# Fitting an antibody to a bacterial dihydroorotate dehydrogenase

Our target is a protein from Gammaproteobacteria, annotated as dihydroorotate dehydrogenase; the sequence may represent a single domain.

Target sequence: MELSVTTTMQIILCNCPDEQIAEQIARQLLSMQQAACINILPGVRSIYRWQGQIETSVEVAMLIKAPVAQFDAISQTICRLHPYTVPEIIAVPVTQGFLPYLHWVNEECLPNE

The site consists of two helical stretches and an adjoining loop. Facing it is an antibody Fv, whose heavy and light chains are each numbered sequentially, without an antibody numbering scheme.

Starting design: VH: QVQLQESGPGLVKPSETLSLTCTVSGFSILYSKVHWVRQAPGKGLEWLGVILNYGLYEYNTPFTSRLTISVDTSKNQFSLKLSSVTAADTAVYYCARAEENGLAHWGQGTLVTVSS VL: EIVLTQSPDFQSVTPKEKVTITCRASQSVETSLHWYQQKPDQSPKLLIKHATTLVSGIPSRFSGSGSGTDFTLTINSLEAEDAATYYCQQQYSNPDTFGQGTKLEIK

Computed backbone of the complex, before any changes:
Amino acid sequence: MELSVTTTMQIILCNCPDEQIAEQIARQLLSMQQAACINILPGVRSIYRWQGQIETSVEVAMLIKAPVAQFDAISQTICRLHPYTVPEIIAVPVTQGFLPYLHWVNEECLPNE
Amino acid sequence: QVQLQESGPGLVKPSETLSLTCTVSGFSILYSKVHWVRQAPGKGLEWLGVILNYGLYEYNTPFTSRLTISVDTSKNQFSLKLSSVTAADTAVYYCARAEENGLAHWGQGTLVTVSS
Amino acid sequence: EIVLTQSPDFQSVTPKEKVTITCRASQSVETSLHWYQQKPDQSPKLLIKHATTLVSGIPSRFSGSGSGTDFTLTINSLEAEDAATYYCQQQYSNPDTFGQGTKLEIK
Repeated sequence: MELSVTTTMQIILCNCPDEQIAEQIARQLLSMQQAACINILPGVRSIYRWQGQIETSVEVAMLIKAPVAQFDAISQTICRLHPYTVPEIIAVPVTQGFLPYLHWVNEECLPNE
Repeated sequence: QVQLQESGPGLVKPSETLSLTCTVSGFSILYSKVHWVRQAPGKGLEWLGVILNYGLYEYNTPFTSRLTISVDTSKNQFSLKLSSVTAADTAVYYCARAEENGLAHWGQGTLVTVSS
Repeated sequence: EIVLTQSPDFQSVTPKEKVTITCRASQSVETSLHWYQQKPDQSPKLLIKHATTLVSGIPSRFSGSGSGTDFTLTINSLEAEDAATYYCQQQYSNPDTFGQGTKLEIK
């Protein structure tokens, strides 16, 4: 029996305008069992081009730990709650992990019962 | 200046498809959340669906089989199609643009009556 | 689906009085709750976003409070022009839902 080796985890990166929005999104993702853990990092300075102008803002970053299969569901939840119409939602694959942790992430995202 | 204007037929026969357009100006159609909401005469507000971006749409559960929401960037228009209509679909239909998720800008609404 | 229940359904009110309207959610919506005013034959107008934030251009006699499941819209000194139907709306989870509305009339 192969445990956790076939379960692929990702880290989804998403920036929010403030901690309140990030916390709201994080709680919804956990409530819907789409992610197992969200790290919220304040103090992010973002510099980007938007509608022909270079913009600067202070944001809050989220690191979302979830099975790869949850990407579309997580994106839908973020887009509903996020004040930006095109929020940053990008994923980095987890190539190695402590197997009990990977197993825990997968189990937390399984439907109850 | 943000503006939304609904347009469509005033009368639709039962079992046919209701088609509405929302013509917009004063904001980027690509970077906006636009909702469709209706109100039957004398009744409350009923949410129909939203365009979150080009590839993401959400529909209210009872409408998932009958409702299609789309966008045409070349015409600055959002569209709604509701198939297999009945008298229960008689309502004023609104499009509304969200600002930080609150529906800050509403069209004037267009009445659609479903009758033989 | 999250059900929003407003109270009262109808209230006859006197100008200058303080009026409160409540909205109760069947489950927590955190602060993803908005308040709208609708006058006869007009489109809804956003008053309060995110439970407590007064929208620019809305008179300061309007205020919102609450989080989670219990929310209140307050009009601190009612004016005749405030006769309207008021709706709460949640956007916490799909589908968006509205309360059934609260109609205020002037005595």

On the target, one helical stretch carries Gln24, Arg27 and Gln28, the other spans Asp72 to Leu81, and the loop continues from His82 to Val86. At the start, the light chain covers the first stretch, the heavy chain lies along the second and the loop, and both reach target Arg80.

Every structure and binding outcome here is a computational estimate, and none has been measured. Each trial modifies the best design so far, which we call the reference, and is judged against it.

## Trial 1: heavy p.Leu56Phe

Problem: Does heavy p.Leu56Phe undermine what the reference is predicted to do well against the target?

Solution: No, it builds on it, and predicted binding improves. In CDR-H2, the leucine rests against target Cys79. Phenylalanine keeps that contact and extends to target Ser75 and Gln76, although heavy Glu58 stops packing against Gln76. The broad ring probably covers this helical surface better than leucine can. We carry the substitution forward.

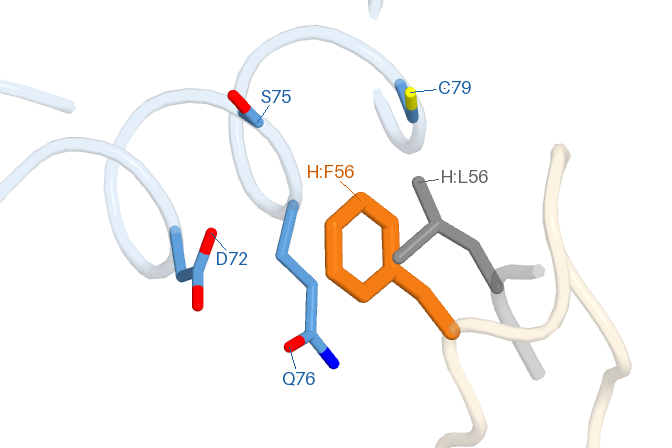
Heavy p.Leu56Phe, with the old side chain in gray, the new one in orange, and target Asp72, Ser75, Gln76 and Cys79 in blue. Throughout, dashed lines are the polar contacts of just the one model drawn; the text counts only contacts that most of the models share.

## Trial 2: light p.Ser93Asn

Problem: Is light p.Ser93Asn expected to increase the antibody's affinity for the target?

Solution: No; essentially no change is expected. This CDR-L3 serine only grazes target Gln28 and Arg80, whereas asparagine forms a hydrogen bond to Gln28. Polar groups give up bonds to water when they pair, which may cancel the gain. The reference keeps serine.

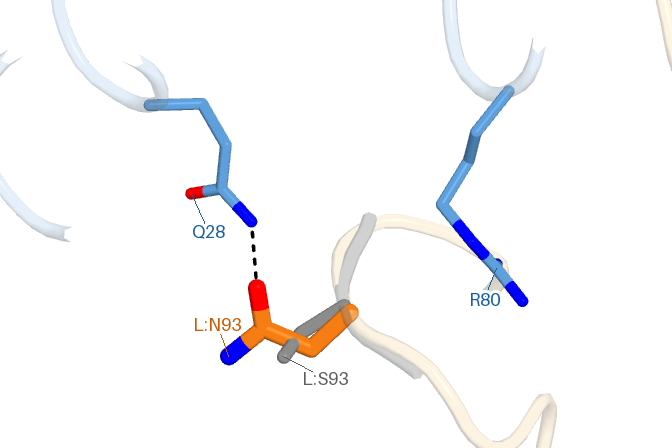
Light p.Ser93Asn beside target Gln28 and Arg80.

## Trial 3: heavy p.Phe56Asn and p.Glu58Leu

Problem: What do you think: do heavy p.Phe56Asn and p.Glu58Leu leave the target more firmly bound in the prediction than the reference does?

Solution: No, far less firmly, as modelled. In the reference, heavy Phe56 covers target Ser75, Gln76 and Cys79, while heavy Glu58 hydrogen-bonds to Gln76 and forms a salt bridge with Arg80. The variant cannot be placed reliably on the target, so its contacts are unknown. Removing both a ring and a charge from CDR-H2 plausibly explains the loss, but we cannot divide the blame. Neither substitution is kept.

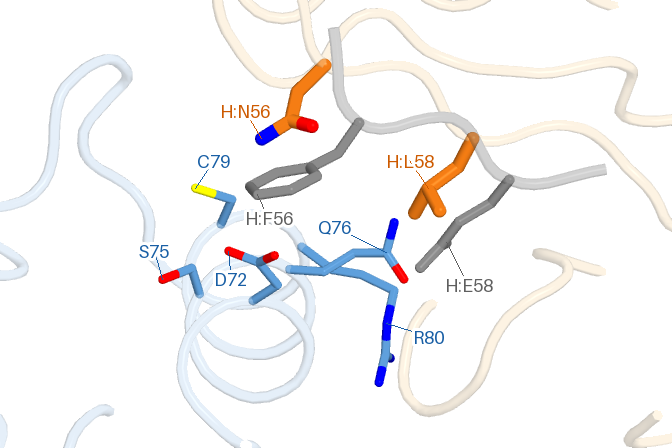
Heavy p.Phe56Asn and p.Glu58Leu with target Asp72, Ser75, Gln76, Cys79 and Arg80.

## Trial 4: heavy p.Phe56Ser and light p.Gln91Trp

Problem: Assume heavy p.Phe56Ser and light p.Gln91Trp are introduced. Is binding predicted to drop?

Solution: Yes, it is predicted to drop sharply. No dependable bound arrangement emerges, so we reason from the reference. Serine is probably too small to replace the packing of heavy Phe56. Light Gln91, in CDR-L3, hydrogen-bonds to target Arg80 through its backbone; tryptophan could do so in principle, but its bulk might displace the loop. Either substitution could be responsible, and the reference stands.

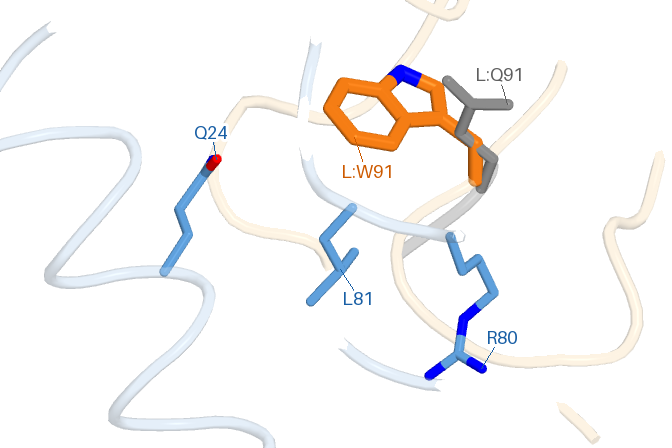
Light p.Gln91Trp near target Gln24, Arg80 and Leu81.

## Trial 5: heavy p.Tyr57Thr and light p.Ser93Asp

Problem: Will heavy p.Tyr57Thr and light p.Ser93Asp let the modelled antibody engage the target more strongly?

Solution: No, it is predicted to engage far less strongly. In the reference, the backbone of heavy Tyr57 hydrogen-bonds to target Gln76, and light Ser93 merely brushes target Gln28 and Arg80. The variant yields no trustworthy complex to inspect. Threonine branches close to the backbone and might reshape CDR-H2, but this trial cannot separate its effect from the aspartate's. We keep neither.

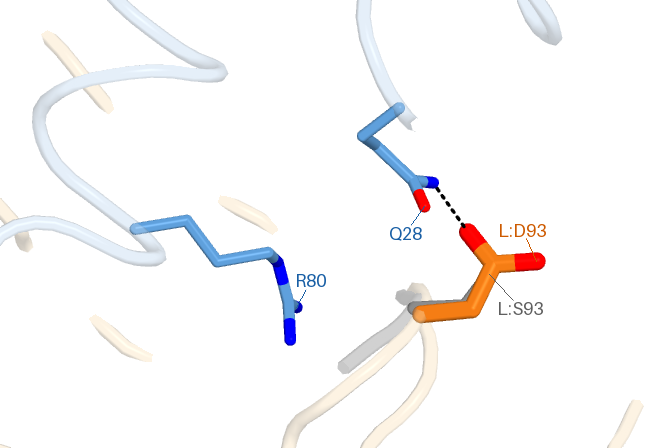
Light p.Ser93Asp with target Gln28 and Arg80.

## Trial 6: heavy p.Tyr57Thr and p.Glu58Asp

Problem: Do heavy p.Tyr57Thr and p.Glu58Asp undermine the reference's predicted hold on the target?

Solution: Yes, the predicted hold is severely weakened. Both original residues hydrogen-bond to target Gln76, and heavy Glu58 also pairs with target Arg80. Aspartate retains the charge but is one carbon shorter, so it may fail to reach; the modelled complex is too uncertain to tell. Heavy p.Tyr57Thr now appears in two large losses, which makes it a suspect without isolating it. The reference is unchanged.

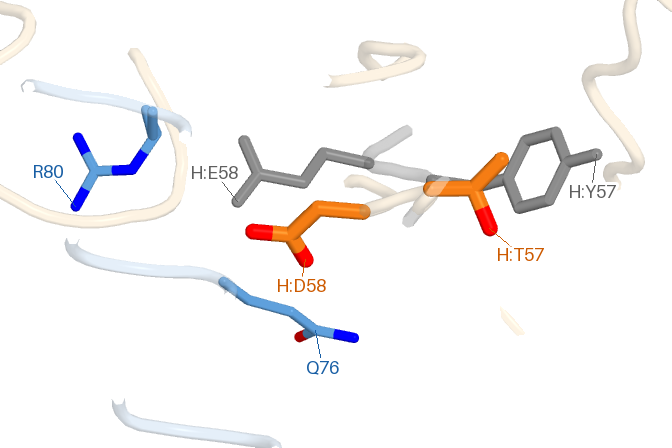
Heavy p.Glu58Asp and p.Tyr57Thr beside target Gln76 and Arg80.

## Trial 7: heavy p.Asn53Asp and light p.Asp96Arg

Problem: Are heavy p.Asn53Asp and light p.Asp96Arg expected to increase affinity?

Solution: No; a decrease is expected. Heavy Asn53, in CDR-H2, hydrogen-bonds to the backbone of target Thr85, whereas aspartate only skims Cys79, Thr85 and Val86. In CDR-L3, light Asp96 gives way to an arginine lying against target Arg80, so a salt bridge becomes a meeting of positive charges.

The hydrogen bonds from light Thr31 to target Gln20 and from the light Gln91 backbone to Arg80 also disappear, though heavy Glu58 regains packing against target Gln76. Repulsion likely contributes, but so may the lost bond to Thr85. Both substitutions are discarded.

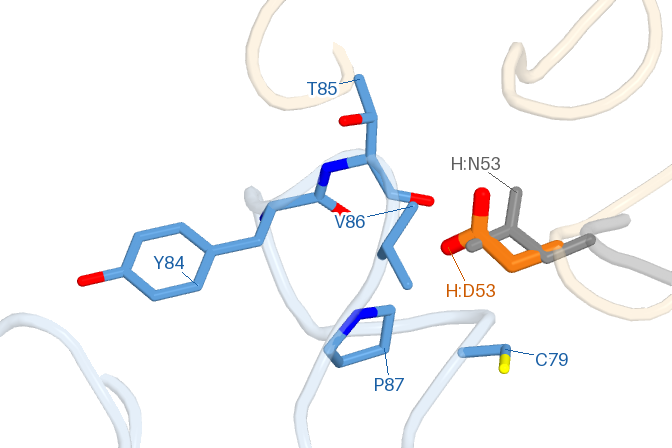
Heavy p.Asn53Asp with target Cys79, Tyr84, Thr85, Val86 and Pro87.

## Trial 8: heavy p.Lys33Ile and light p.Glu30Trp

Problem: I would like your view on heavy p.Lys33Ile with light p.Glu30Trp. Is the target predicted to be bound more firmly?

Solution: Yes, more firmly, according to the prediction. Heavy Lys33, in CDR-H1, hydrogen-bonds to the backbone of target Cys79 and His82, while isoleucine makes no persistent contact. Light Glu30, in CDR-L1, touches target Gln24 and forms a salt bridge with Arg27; tryptophan lies against both.

Elsewhere, heavy Asn101 gains a hydrogen bond to the target His82 backbone and contact with Pro83, and light Tyr92 settles against target Leu81. The new contacts apparently outweigh the lost polar bonds, though neither substitution earns the credit alone. Both enter the reference.

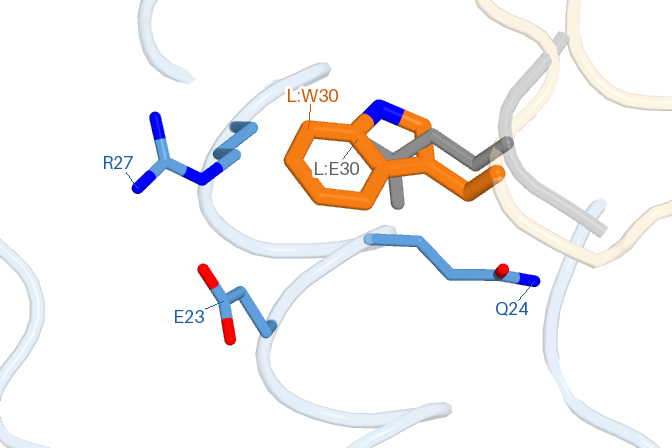
Light p.Glu30Trp beside target Glu23, Gln24 and Arg27.

## Trial 9: light p.Ser32Gln

Problem: Suppose light p.Ser32Gln is introduced. Is binding predicted to drop?

Solution: No, it is predicted to stay about level. This CDR-L1 serine scarcely reaches target Gln24 and Leu81. The longer glutamine hydrogen-bonds to the former and packs against the latter, but heavy Asn101 loses its contact with target Pro83. These changes may offset each other, and serine stays.

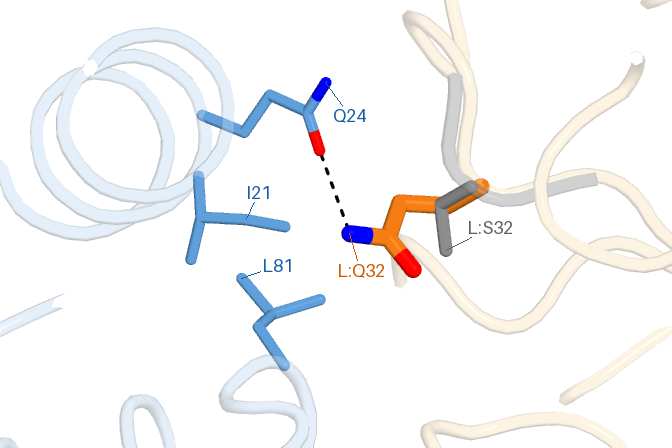
Light p.Ser32Gln with target Ile21, Gln24 and Leu81.

## Trial 10: heavy p.Leu52Tyr and p.Gly55Arg

Problem: Will heavy p.Leu52Tyr and p.Gly55Arg let the antibody engage the target more strongly, as computed?

Solution: Yes, stronger engagement is predicted. Both positions lie in CDR-H2. Tyrosine rests against target Cys79 and Arg80, as leucine does. Glycine has no lasting contact, whereas arginine reaches target Asp72 and forms a salt bridge.

Heavy Phe56 now also meets Asp72, heavy Ile33 meets target Thr85, and light Ser32 hydrogen-bonds to target Gln24, while light Thr31 loses its packing against target Gln20. The new charge pair is an appealing explanation, but the tyrosine may matter too. We carry both forward.

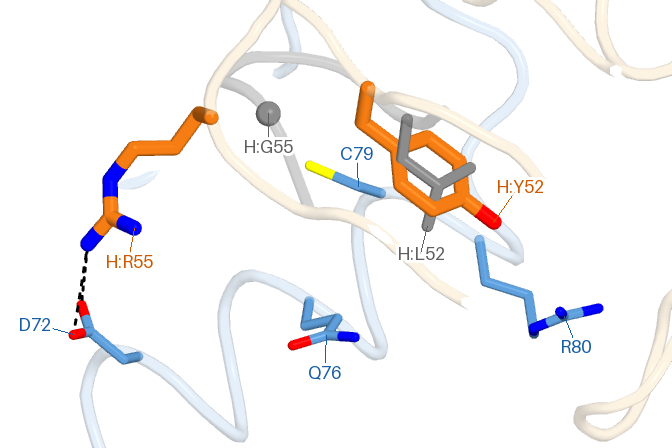
Heavy p.Leu52Tyr and p.Gly55Arg with target Asp72, Gln76, Cys79 and Arg80.

## Trial 11: light p.Thr31Asn

Problem: Does light p.Thr31Asn undermine the reference's modelled binding?

Solution: No, predicted binding keeps pace. This CDR-L1 threonine only brushes target Gln24, and asparagine makes similarly faint contact with Gln20 and Gln24. The position seems too peripheral for an exchange of small polar residues to matter. Threonine remains.

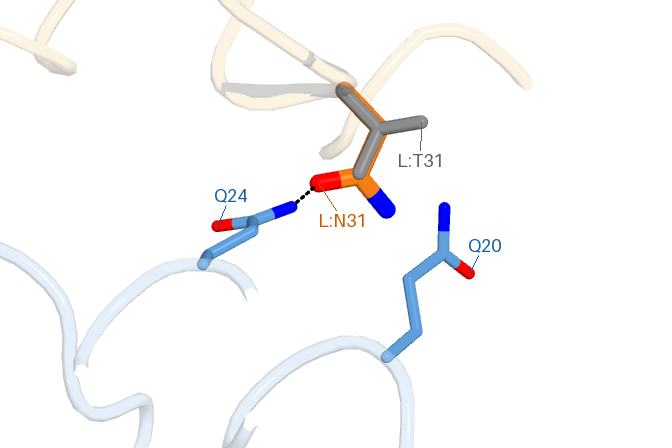
Light p.Thr31Asn near target Gln20 and Gln24.

## Trial 12: light p.Ser93Asp

Problem: Is light p.Ser93Asp, on its own, expected to increase affinity?

Solution: No; little or no change is expected. Like asparagine in trial 2, aspartate replaces serine's glancing contacts with a hydrogen bond to target Gln28, without evident benefit. Its tolerance here points toward heavy p.Tyr57Thr as the trouble in trial 5, although the reference has changed since then. We keep serine.

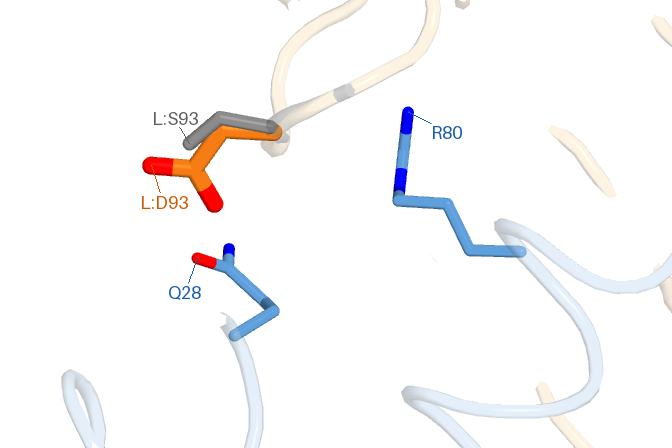
Light p.Ser93Asp beside target Gln28 and Arg80.

## Trial 13: heavy p.Phe56Gly and light p.Tyr92Thr

Problem: I am curious what you make of heavy p.Phe56Gly with light p.Tyr92Thr. Do they leave the modelled target more firmly bound?

Solution: No, less firmly, by prediction. Heavy Phe56 spans target Asp72, Ser75, Gln76 and Cys79, and glycine maintains none of that. Light Tyr92, in CDR-L3, hydrogen-bonds to target Gln28 and packs against it and Leu81; threonine only grazes these and Arg80.

The losses spread: heavy Tyr52 leaves target Arg80, heavy Arg55 loses its salt bridge, and heavy Glu58 loses its hydrogen bond to Gln76. A new bond from the light Ser93 backbone to Arg80 evidently cannot compensate. One or both rings may help seat the surrounding interface, and both stay in the reference.

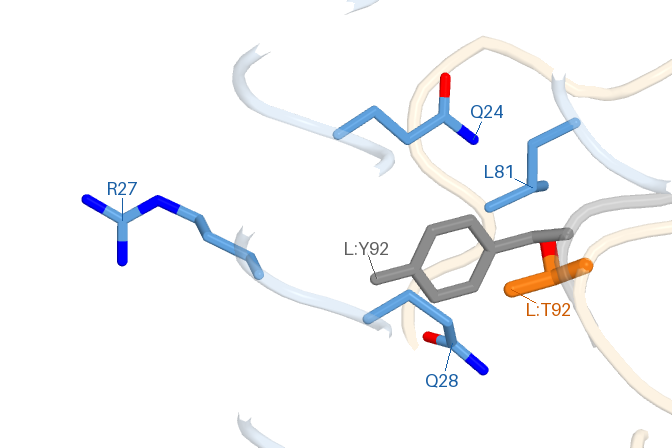
Light p.Tyr92Thr with target Gln24, Arg27, Gln28 and Leu81.

## Trial 14: heavy p.Ser28Asp

Problem: Assume heavy p.Ser28Asp is introduced. Is binding predicted to fall?

Solution: No, it is predicted to hold roughly steady. Neither residue at this CDR-H1 position keeps contact with the target, so the added charge is probably too distant to matter. The substitution is not retained.

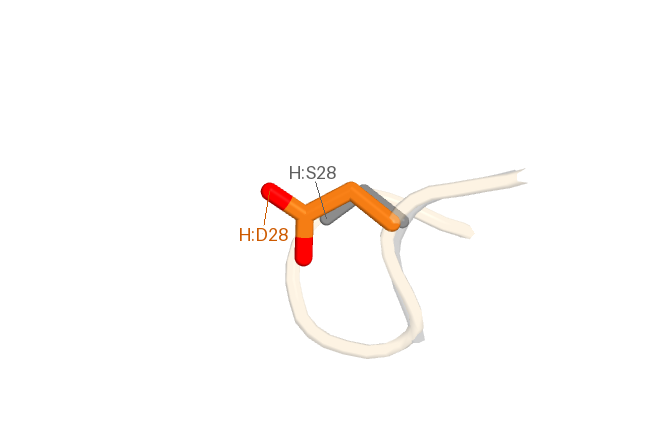
Heavy p.Ser28Asp, with no target residue close enough to be drawn.

## Trial 15: light p.Asp96Tyr

Problem: Will light p.Asp96Tyr let the modelled antibody engage the target more strongly?

Solution: No, far weaker engagement is predicted. Tyrosine lies against target Arg80 but cannot reproduce aspartate's salt bridge. Heavy Glu58 also loses its hydrogen bond and packing with target Gln76, and heavy Phe56 comes away from target Asp72. Since a single substitution does all this, the charge pair probably helps position both chains, though tyrosine's bulk may add to the disruption. Aspartate stays.

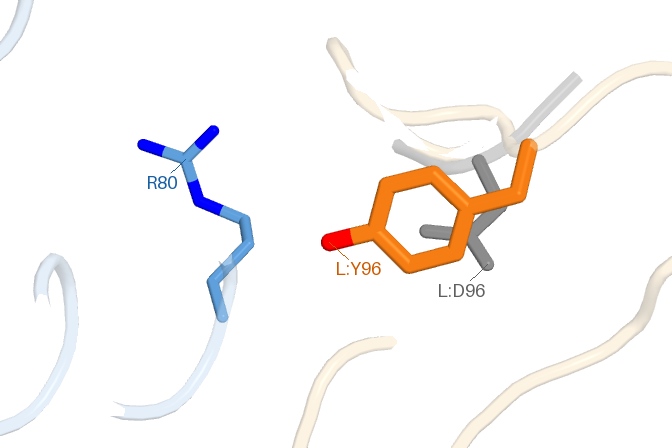
Light p.Asp96Tyr beside target Arg80.

## The final design

The overall best is the design from trial 10, carrying heavy p.Lys33Ile, p.Leu52Tyr, p.Gly55Arg and p.Leu56Phe with light p.Glu30Trp. Its predicted binding is far better than the starting design's, with moderate confidence in the modelled interface.

Final design: VH: QVQLQESGPGLVKPSETLSLTCTVSGFSILYSIVHWVRQAPGKGLEWLGVIYNYRFYEYNTPFTSRLTISVDTSKNQFSLKLSSVTAADTAVYYCARAEENGLAHWGQGTLVTVSS VL: EIVLTQSPDFQSVTPKEKVTITCRASQSVWTSLHWYQQKPDQSPKLLIKHATTLVSGIPSRFSGSGSGTDFTLTINSLEAEDAATYYCQQQYSNPDTFGQGTKLEIK

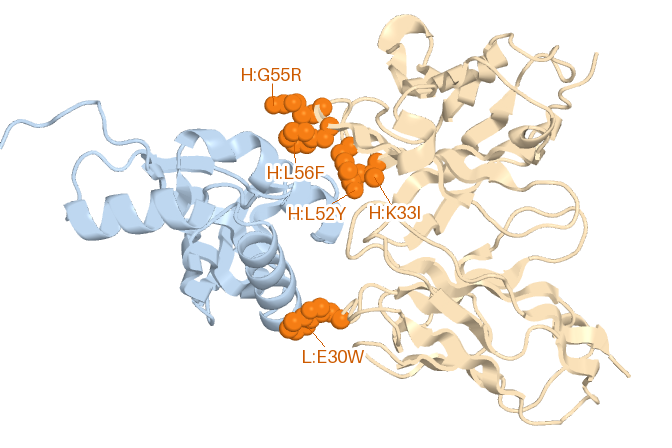
The whole final complex, with the target in pale blue, the antibody in pale orange, and side chains that differ from the start as orange spheres.

## What does this target want from a binder?

The predictions favor negative charge around target Arg80, most clearly from light Asp96, with heavy Glu58 as a further partner. Along the same helix they favor an aromatic ring at heavy 56 and, as a pair, tyrosine at heavy 52 with an arginine at heavy 55 that reaches target Asp72.

On the other helical stretch, the favored design sets light Trp30 against target Glu23, Gln24 and Arg27, and light Tyr92 against Gln28. At the target loop, heavy Tyr31 and Ile33 provide packing while heavy Asn53 and Asn101 hydrogen-bond to the backbone. None of these residues is tested alone.

The predictions argue against arginine or tyrosine at light 96 and, on evidence from paired substitutions, against small residues at heavy 56, threonine at heavy 57, and shortening or removing the acid at heavy 58. Extra hydrogen bonds from light 32 or 93 bring no clear predicted gain. Overall, they favor preserving the salt bridges to target Arg80 and surrounding them with broad aromatic packing.